# Stepwise swaps in a minibinder against an SDR family oxidoreductase

The target was an SDR family oxidoreductase from Pseudomonadota.

Target sequence: MKTVLITGSSSGFGKATAQLFLANGWNVIATMRQPQDGLFAASSNNLRVAALDVTDARSIRMAVSEAVNAFDGVDVLVNNAGFGAFLPLETTSDELTRRLFETNTLGTIAMVHAIVPHMRQRGSGTIVNVTSSVVFNPSPLVSVYTATKTAVEGFSEALHYELAPFGIHVKLVEPGYGPDTKFRTSMMAFNDANSFPAPYQPLLDARMSNLPEATTSLEDVANAVFRAANDTGATLRYPAGPDSVASAKMRAGLSEDDFLASKRGAYAVPRQ

Starting binder sequence: QSKFKDSPEEDKGFALLAAYVWSYMEFGDSEAAKKAKKLLRKYPNNKRFKAVRKSVEEILKYAPD

Structure prediction before any mutation:
Amino acid sequence: MKTVLITGSSSGFGKATAQLFLANGWNVIATMRQPQDGLFAASSNNLRVAALDVTDARSIRMAVSEAVNAFDGVDVLVNNAGFGAFLPLETTSDELTRRLFETNTLGTIAMVHAIVPHMRQRGSGTIVNVTSSVVFNPSPLVSVYTATKTAVEGFSEALHYELAPFGIHVKLVEPGYGPDTKFRTSMMAFNDANSFPAPYQPLLDARMSNLPEATTSLEDVANAVFRAANDTGATLRYPAGPDSVASAKMRAGLSEDDFLASKRGAYAVPRQ
Amino acid sequence: QSKFKDSPEEDKGFALLAAYVWSYMEFGDSEAAKKAKKLLRKYPNNKRFKAVRKSVEEILKYAPD
Repeated sequence: MKTVLITGSSSGFGKATAQLFLANGWNVIATMRQPQDGLFAASSNNLRVAALDVTDARSIRMAVSEAVNAFDGVDVLVNNAGFGAFLPLETTSDELTRRLFETNTLGTIAMVHAIVPHMRQRGSGTIVNVTSSVVFNPSPLVSVYTATKTAVEGFSEALHYELAPFGIHVKLVEPGYGPDTKFRTSMMAFNDANSFPAPYQPLLDARMSNLPEATTSLEDVANAVFRAANDTGATLRYPAGPDSVASAKMRAGLSEDDFLASKRGAYAVPRQ
Repeated sequence: QSKFKDSPEEDKGFALLAAYVWSYMEFGDSEAAKKAKKLLRKYPNNKRFKAVRKSVEEILKYAPD
């Protein structure tokens, strides 16, 4: 019976992913900063809920040690913990920038750093890093968030080659935008310091006039993670959801100049 | 002509709407969706809110009240 360790499992994609792995007969170590009773509808001998703060080295060591010992090793690590921010770069504080990188980027790297010795000793394992379609379809007002997820993409591709000799597979799941609330709980940290100077107000209007077709479900993301976790082949990237798949194909099918021109057209505003 | 100026409060409200809609779309953040719905109700006659109301309501249609 295989075992998955999942970060950020209290809500959203992480919770849906944990539930899908349980339904498919896996052992699941579902982790979150603040464990709560009753987060999963059924308890079973195959489920462990544990505390994990991916920004805390001691928390990482304790959670990985628990995960390795709970079910005779860890076959899959899913890095899903993260949060976002929506505001202009110029009003994004240094503190918020660092917090975004500490969780989304450095936390992912630290989790991988902690698990790789275990997987290498076993000669097998899969690491699934959940990013976002923003990495190939960026938009204004989420630049620092996009940077943190893009850093994980580069990290993951380099590591994909580096760990292959040890039987360790590195995968990226890139969720699109989704309105599916079937597995909903709110665990997204959100900075209230959303200050939009007057010159940015027309850009807000343009962004809100170009809302994407939000067709990605929680099930789409969970299924993409499950496929990536079970794929021993050479595929690195798994866009998750119809809008993510379509956006990835569009990006790959255009020259950089044509792609940039289309995005500039979508967000055109009068010069300030 | 309502576009001549919005209050600072209305500008902040619209920015929060955008952030909450993005958080819902990116993460499935149901608390953000509830807050977005509340903002839509708070500003029924604001021109910017009216312009995006239909598309935002479509995105939020399955989100909790």

All structures and effects described here were computed, and none was measured in the laboratory.

## Step 1: F14H+Y24V+F27W

In the binder's first helix, Phe14 lay against the target's Leu204, Asp205 and Met208. Tyr24 met target Pro179 and Thr181, hydrogen-bonding to the proline's backbone, and Phe27 rested on target Phe83, Gly84 and Tyr145.

The predicted effect was strongly negative. The variant could not be placed reliably on the target, perhaps because several aromatic contacts were reshaped at once.

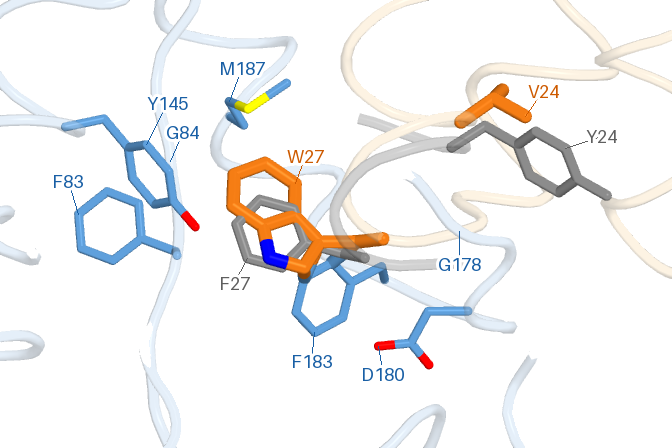
F27W and Y24V near target Phe83, Tyr145 and Gly178, with old side chains gray, new ones orange and target residues blue. The close-ups each come from a single predicted structure, whose polar contacts are dashed; the text goes by what most predictions agree on, which may be fewer bonds.

## Step 2: F14I+L17S

Binder Phe14 and Leu17, a helical turn apart, both touched the target's Met208. Swapping them together had a large negative predicted effect. No dependable binding mode emerged, suggesting that isoleucine and a small polar serine covered this nonpolar patch poorly.

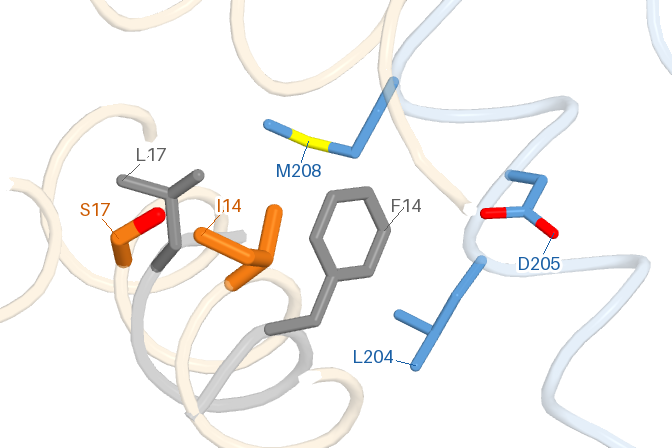
F14I+L17S overlaid on the earlier pose, beside target Leu204, Asp205 and Met208.

## Step 3: K35E

Lys35, in the binder's second helix, had no lasting contact with the target. Reversing its charge was essentially neutral in the prediction, and the starting design remained the parent sequence. Glu35 also stayed clear of the target, which probably explained the indifference. Elsewhere, binder Leu16 reached target Phe190, and binder Tyr24 left target Thr181.

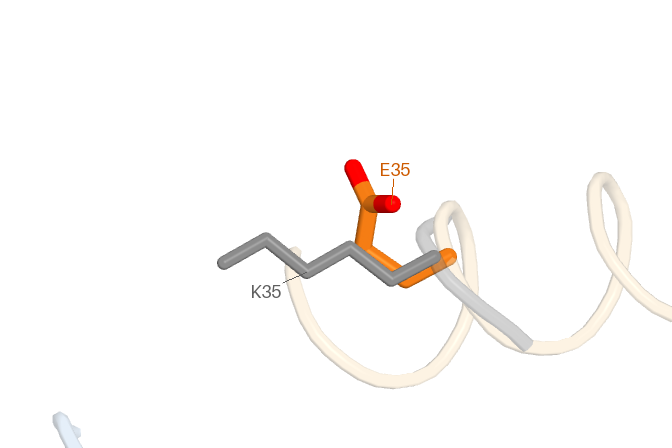
K35E, with no target residue near enough to show.

## Step 4: D11E+S23Y+Y62N

On the first helix, Asp11 touched target Gln201 and Ser23 only grazed target Met188. Tyr62, in the binder's terminal loop, hydrogen-bonded through its backbone to target Thr181.

The predicted effect was positive, and all three swaps entered the parent sequence. Glu11 kept the Gln201 contact, while Asn62 made no stable contact. Tyr23 lay against target Gly84 and Met188 and hydrogen-bonded to the glycine's backbone, and binder Glu26 gained contact with target Tyr177. The tyrosine plausibly filled space that serine had left empty, although this step did not separate the swaps.

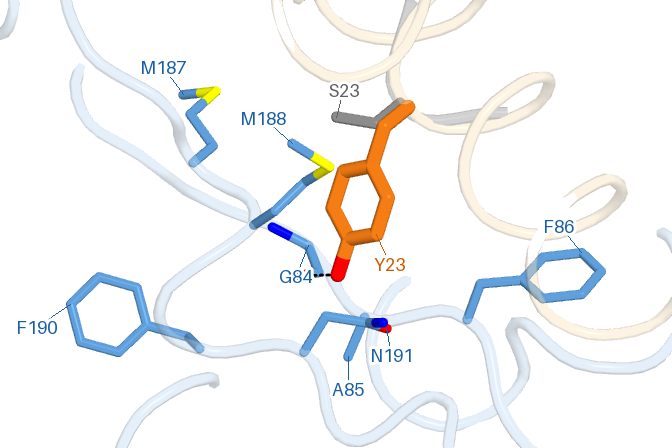
S23Y among target Gly84, Phe86, Met187 and Met188.

## Step 5: A18E

Ala18, midway along the first helix, sat against target Phe86 and Met208. Glutamate here gave a sharply negative predicted effect, with no trustworthy complex. A site that held a methyl group probably offered neither room nor polar partners for a carboxylate.

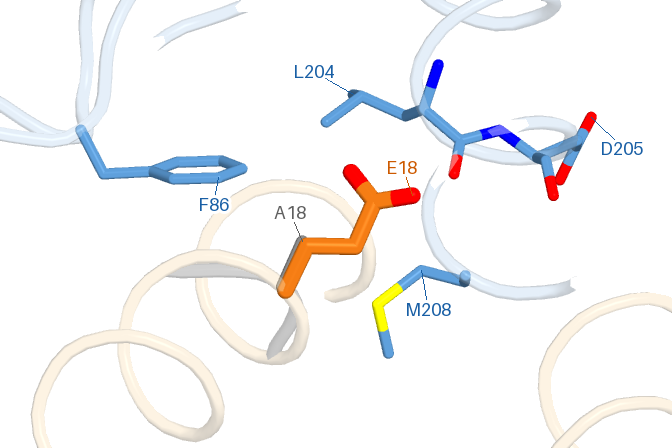
A18E superimposed on the parent's pose, near target Phe86, Leu204 and Met208.

## Step 6: M25W

Met25 of the first helix nestled among target Tyr177, Leu211, Pro212 and Ala214, its backbone hydrogen-bonded to that of target Gly178. The swap's predicted effect was strongly negative, and the binder's placement became uncertain. A rigid indole likely could not follow the contours that flexible methionine had fitted.

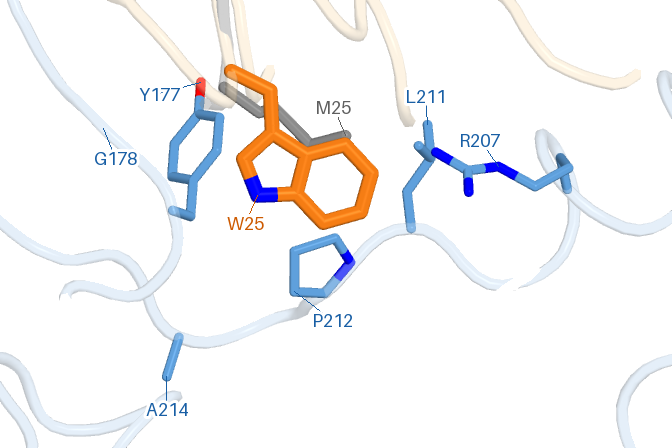
M25W beside target Tyr177, Leu211, Pro212 and Ala214.

## Step 7: E31I+K35E

In the second helix, Glu31 brushed target Ser186 and Met188, while Lys35 had no regular partner. Together the swaps had a positive predicted effect, and both were carried forward.

Ile31 settled against target Arg184 and Met188, whereas Glu35 made no persistent contact. Because K35E alone had been neutral in an earlier parent sequence, E31I was the likelier contributor, presumably by offering the methionine a nonpolar neighbour.

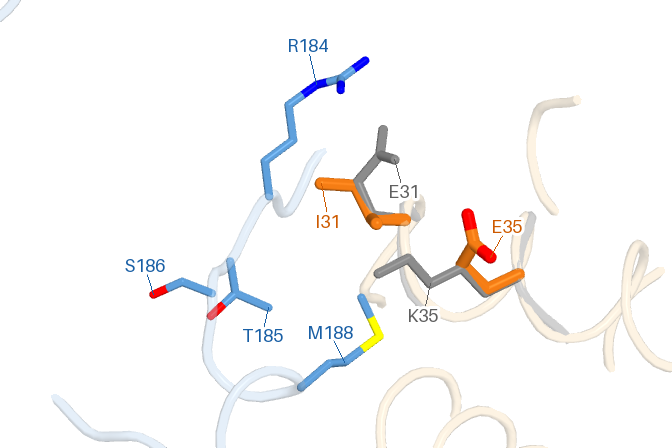
E31I+K35E with target Arg184, Ser186 and Met188.

## Step 8: Y23L

In the current parent sequence, binder Tyr23 leaned on target Met187. The predicted effect of leucine was negative, so tyrosine stayed.

Leu23 only skimmed target Gly84 and Met188. Binder Tyr20 and Ile31 lost their respective contacts with target Met188 and Arg184, and binder Ser30 lost a hydrogen bond to the backbone of target Phe183. This single swap suggested that the position needed tyrosine's reach, ring or hydroxyl, beyond hydrophobicity alone.

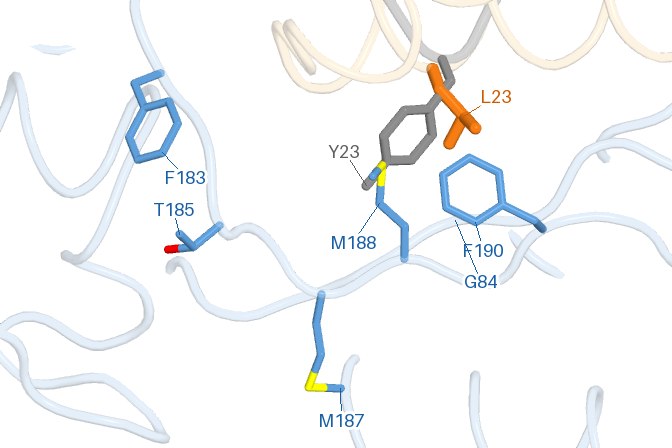
Y23L near target Gly84, Met187 and Met188.

## Step 9: Y20W+V52Y+S55Y

Tyr20 of the first helix touched target Met188. On the third helix, Val52 contacted target Met208, and Ser55 lay just within reach of target Met208 and Leu211.

Enlarging all three was strongly negative in its predicted effect. No convincing arrangement was found, possibly because the added rings crowded the interface, though no single swap could be blamed.

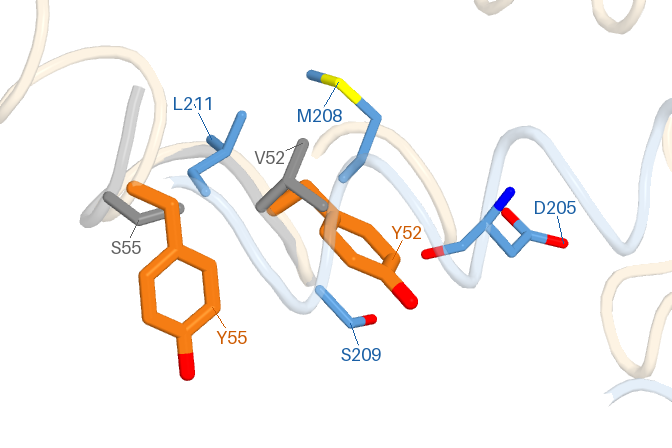
V52Y and S55Y overlaid on the parent's pose, near target Met208 and Leu211.

## Step 10: E26S

Glu26, late in the first helix, hydrogen-bonded to target Ser132 and Tyr145 and rested against that tyrosine. The predicted effect was positive, and Ser26 joined the parent sequence.

Serine gave up those bonds and made only glancing contact with target Phe13, Tyr177 and Pro179. Binder Asp29 gained a hydrogen bond to target Ser186, and the backbone of binder Glu11 gained one to target Gln201, while binder Ile31 left target Arg184. Burying the glutamate's charge may have cost more than its hydrogen bonds repaid.

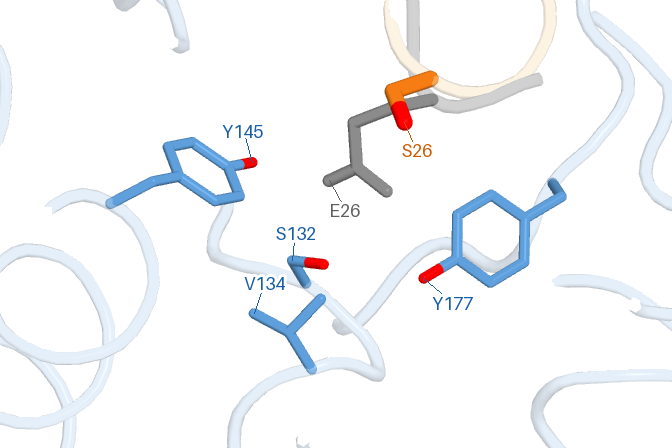
E26S with target Ser132, Tyr145 and Tyr177.

## Step 11: F14A+M25E

Binder Phe14 still covered target Leu204, Asp205 and Met208, and binder Met25 occupied the site around target Tyr177 and Pro212. A large negative predicted effect followed these swaps, and the complex was poorly defined. Losing the ring, putting charge in a largely nonpolar site, or both could have been responsible.

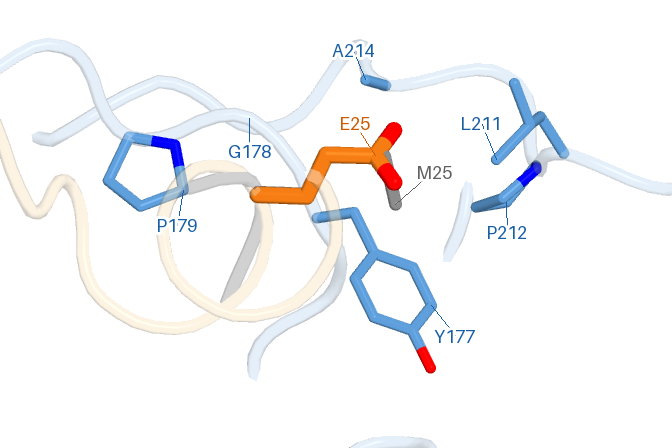
M25E superimposed on the parent's pose, among target Tyr177, Leu211 and Pro212.

## Step 12: F27Q

Phe27, at the far end of the first helix, contacted target Phe83, Gly84, Tyr145 and Met187. For glutamine, the predicted effect was strongly negative.

Gln27 still touched Phe83 and hydrogen-bonded to the Gly84 backbone, but it lost Tyr145 and Met187. The new polar bond apparently could not replace the ring's broad nonpolar surface.

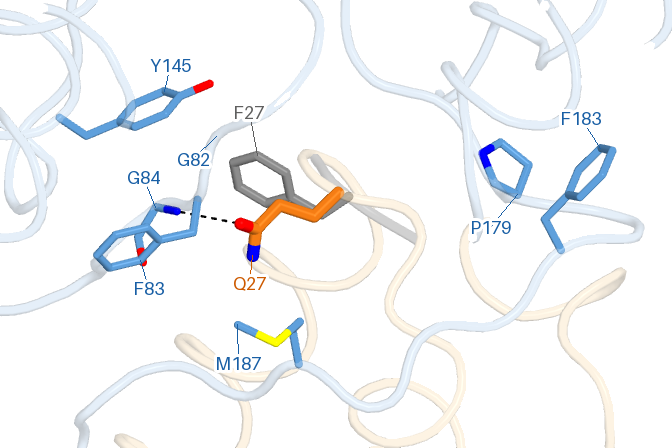
F27Q beside target Phe83, Gly84, Tyr145 and Met187.

## Step 13: F14E+Y23Q+F27M

Binder Phe14 and Phe27 held their sites around target Met208 and Phe83, respectively. Binder Tyr23 by now lay against target Ala85, Phe86, Met187 and Asn191, hydrogen-bonding to Asn191 and the Phe86 backbone.

The combined predicted effect was heavily negative, leaving no credible docked structure. Removing these rings together probably stripped away too much close packing.

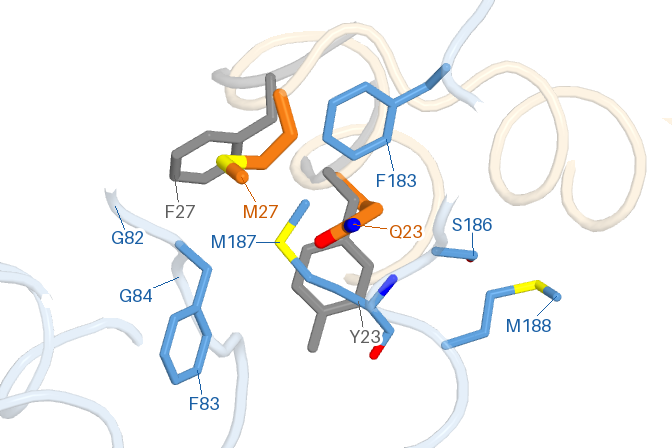
Y23Q and F27M overlaid on the parent's pose, near target Phe83, Gly84 and Met187.

## Step 14: K12M

Lys12, early in the first helix, touched target Ala193. The predicted effect was negligible, and the parent sequence kept lysine. Met12 made the same contact, suggesting that either side chain's carbon atoms sufficed and charge mattered little.

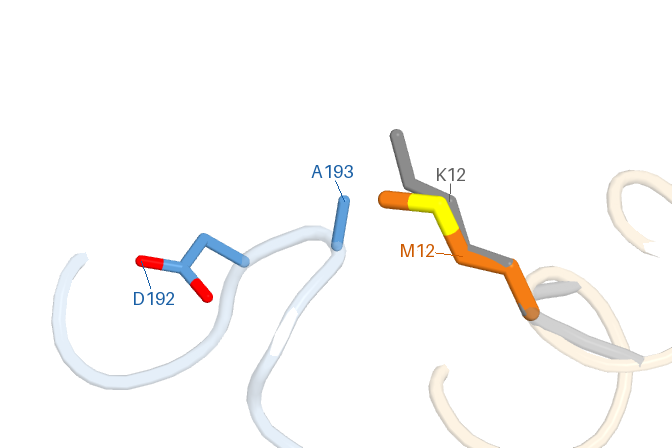
K12M next to target Asp192 and Ala193.

## Step 15: A18R+Y20R

Binder Ala18 faced target Phe86 and Met208, and binder Tyr20 lay on target Met188. With arginine at both positions, the predicted effect was strongly negative and the binding mode unresolved. As with A18E, a long charged residue probably did not fit at position 18, although Y20R may have contributed.

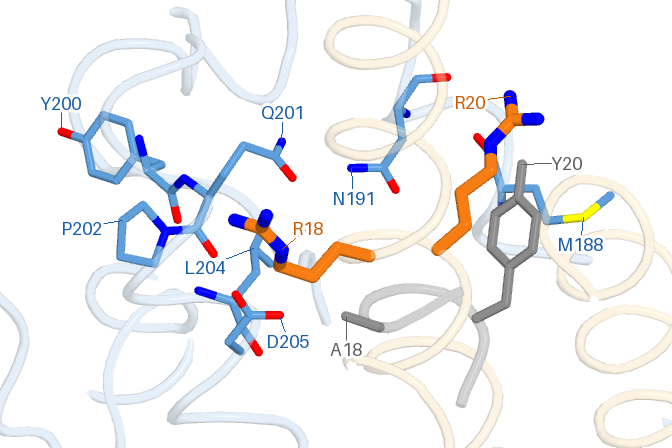
A18R+Y20R superimposed on the parent's pose, near target Met188, Gln201 and Leu204.

## Step 16: M25H+S26T+F27R

Binder Met25 and Phe27 filled the sites beside target Tyr177 and Phe83, respectively, while Ser26 lightly touched target Phe13, Tyr177 and Pro179. These swaps produced a large negative predicted effect, with no reliable placement. Polar or charged replacements for the two hydrophobic residues were a plausible cause, but the threonine's share was unknown.

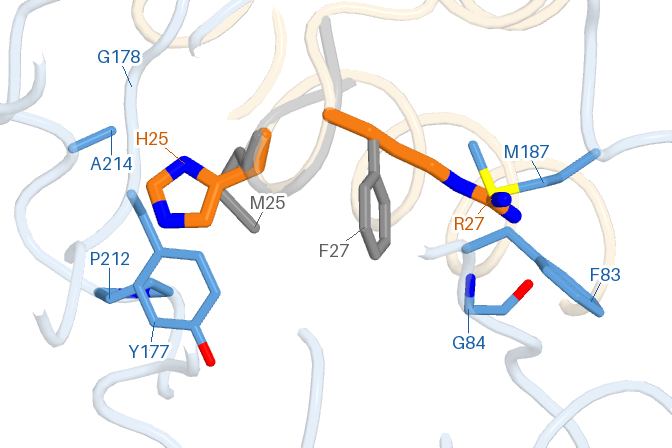
F27R and M25H overlaid on the parent's pose, with target Phe83, Tyr177 and Pro212.

## The final design: D11E+S23Y+E26S+E31I+K35E+Y62N

The best design was the parent sequence from step 10. Its swaps together had a strongly positive predicted effect relative to the start, and its interface was modelled with confidence.

Final binder sequence: QSKFKDSPEEEKGFALLAAYVWYYMSFGDSIAAKEAKKLLRKYPNNKRFKAVRKSVEEILKNAPD

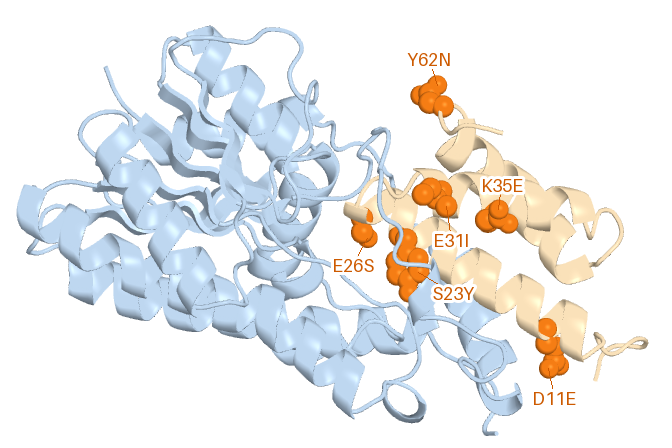
The final complex, with the target pale blue, the binder pale orange and side chains changed from the start as orange spheres.

## What the predictions favored

The binder's first helix carried most of the modelled interface. The predictions favored aromatic rings at Phe14, against target Leu204 and Met208, and at Phe27, against target Phe83 and Tyr145, although position 14 was only changed in combination. They also favored tyrosine at 23 near target Phe86 and Asn191, small alanine at 18, flexible methionine at 25 and serine over glutamate at 26. On the second helix, nonpolar Ile31 appeared to suit target Met188.

Binder Trp22 lay against target Phe86, Val142 and Tyr145, and binder Arg48 formed a salt bridge with target Asp205, but neither was varied.

The predictions disfavored long charged residues at binder position 18, a bulky ring at 25, loss of the rings at 23 and 27, and combined enlargement of 20, 52 and 55. Overall, they favored well-fitted nonpolar contacts, with hydrogen bonds added where that fit was preserved.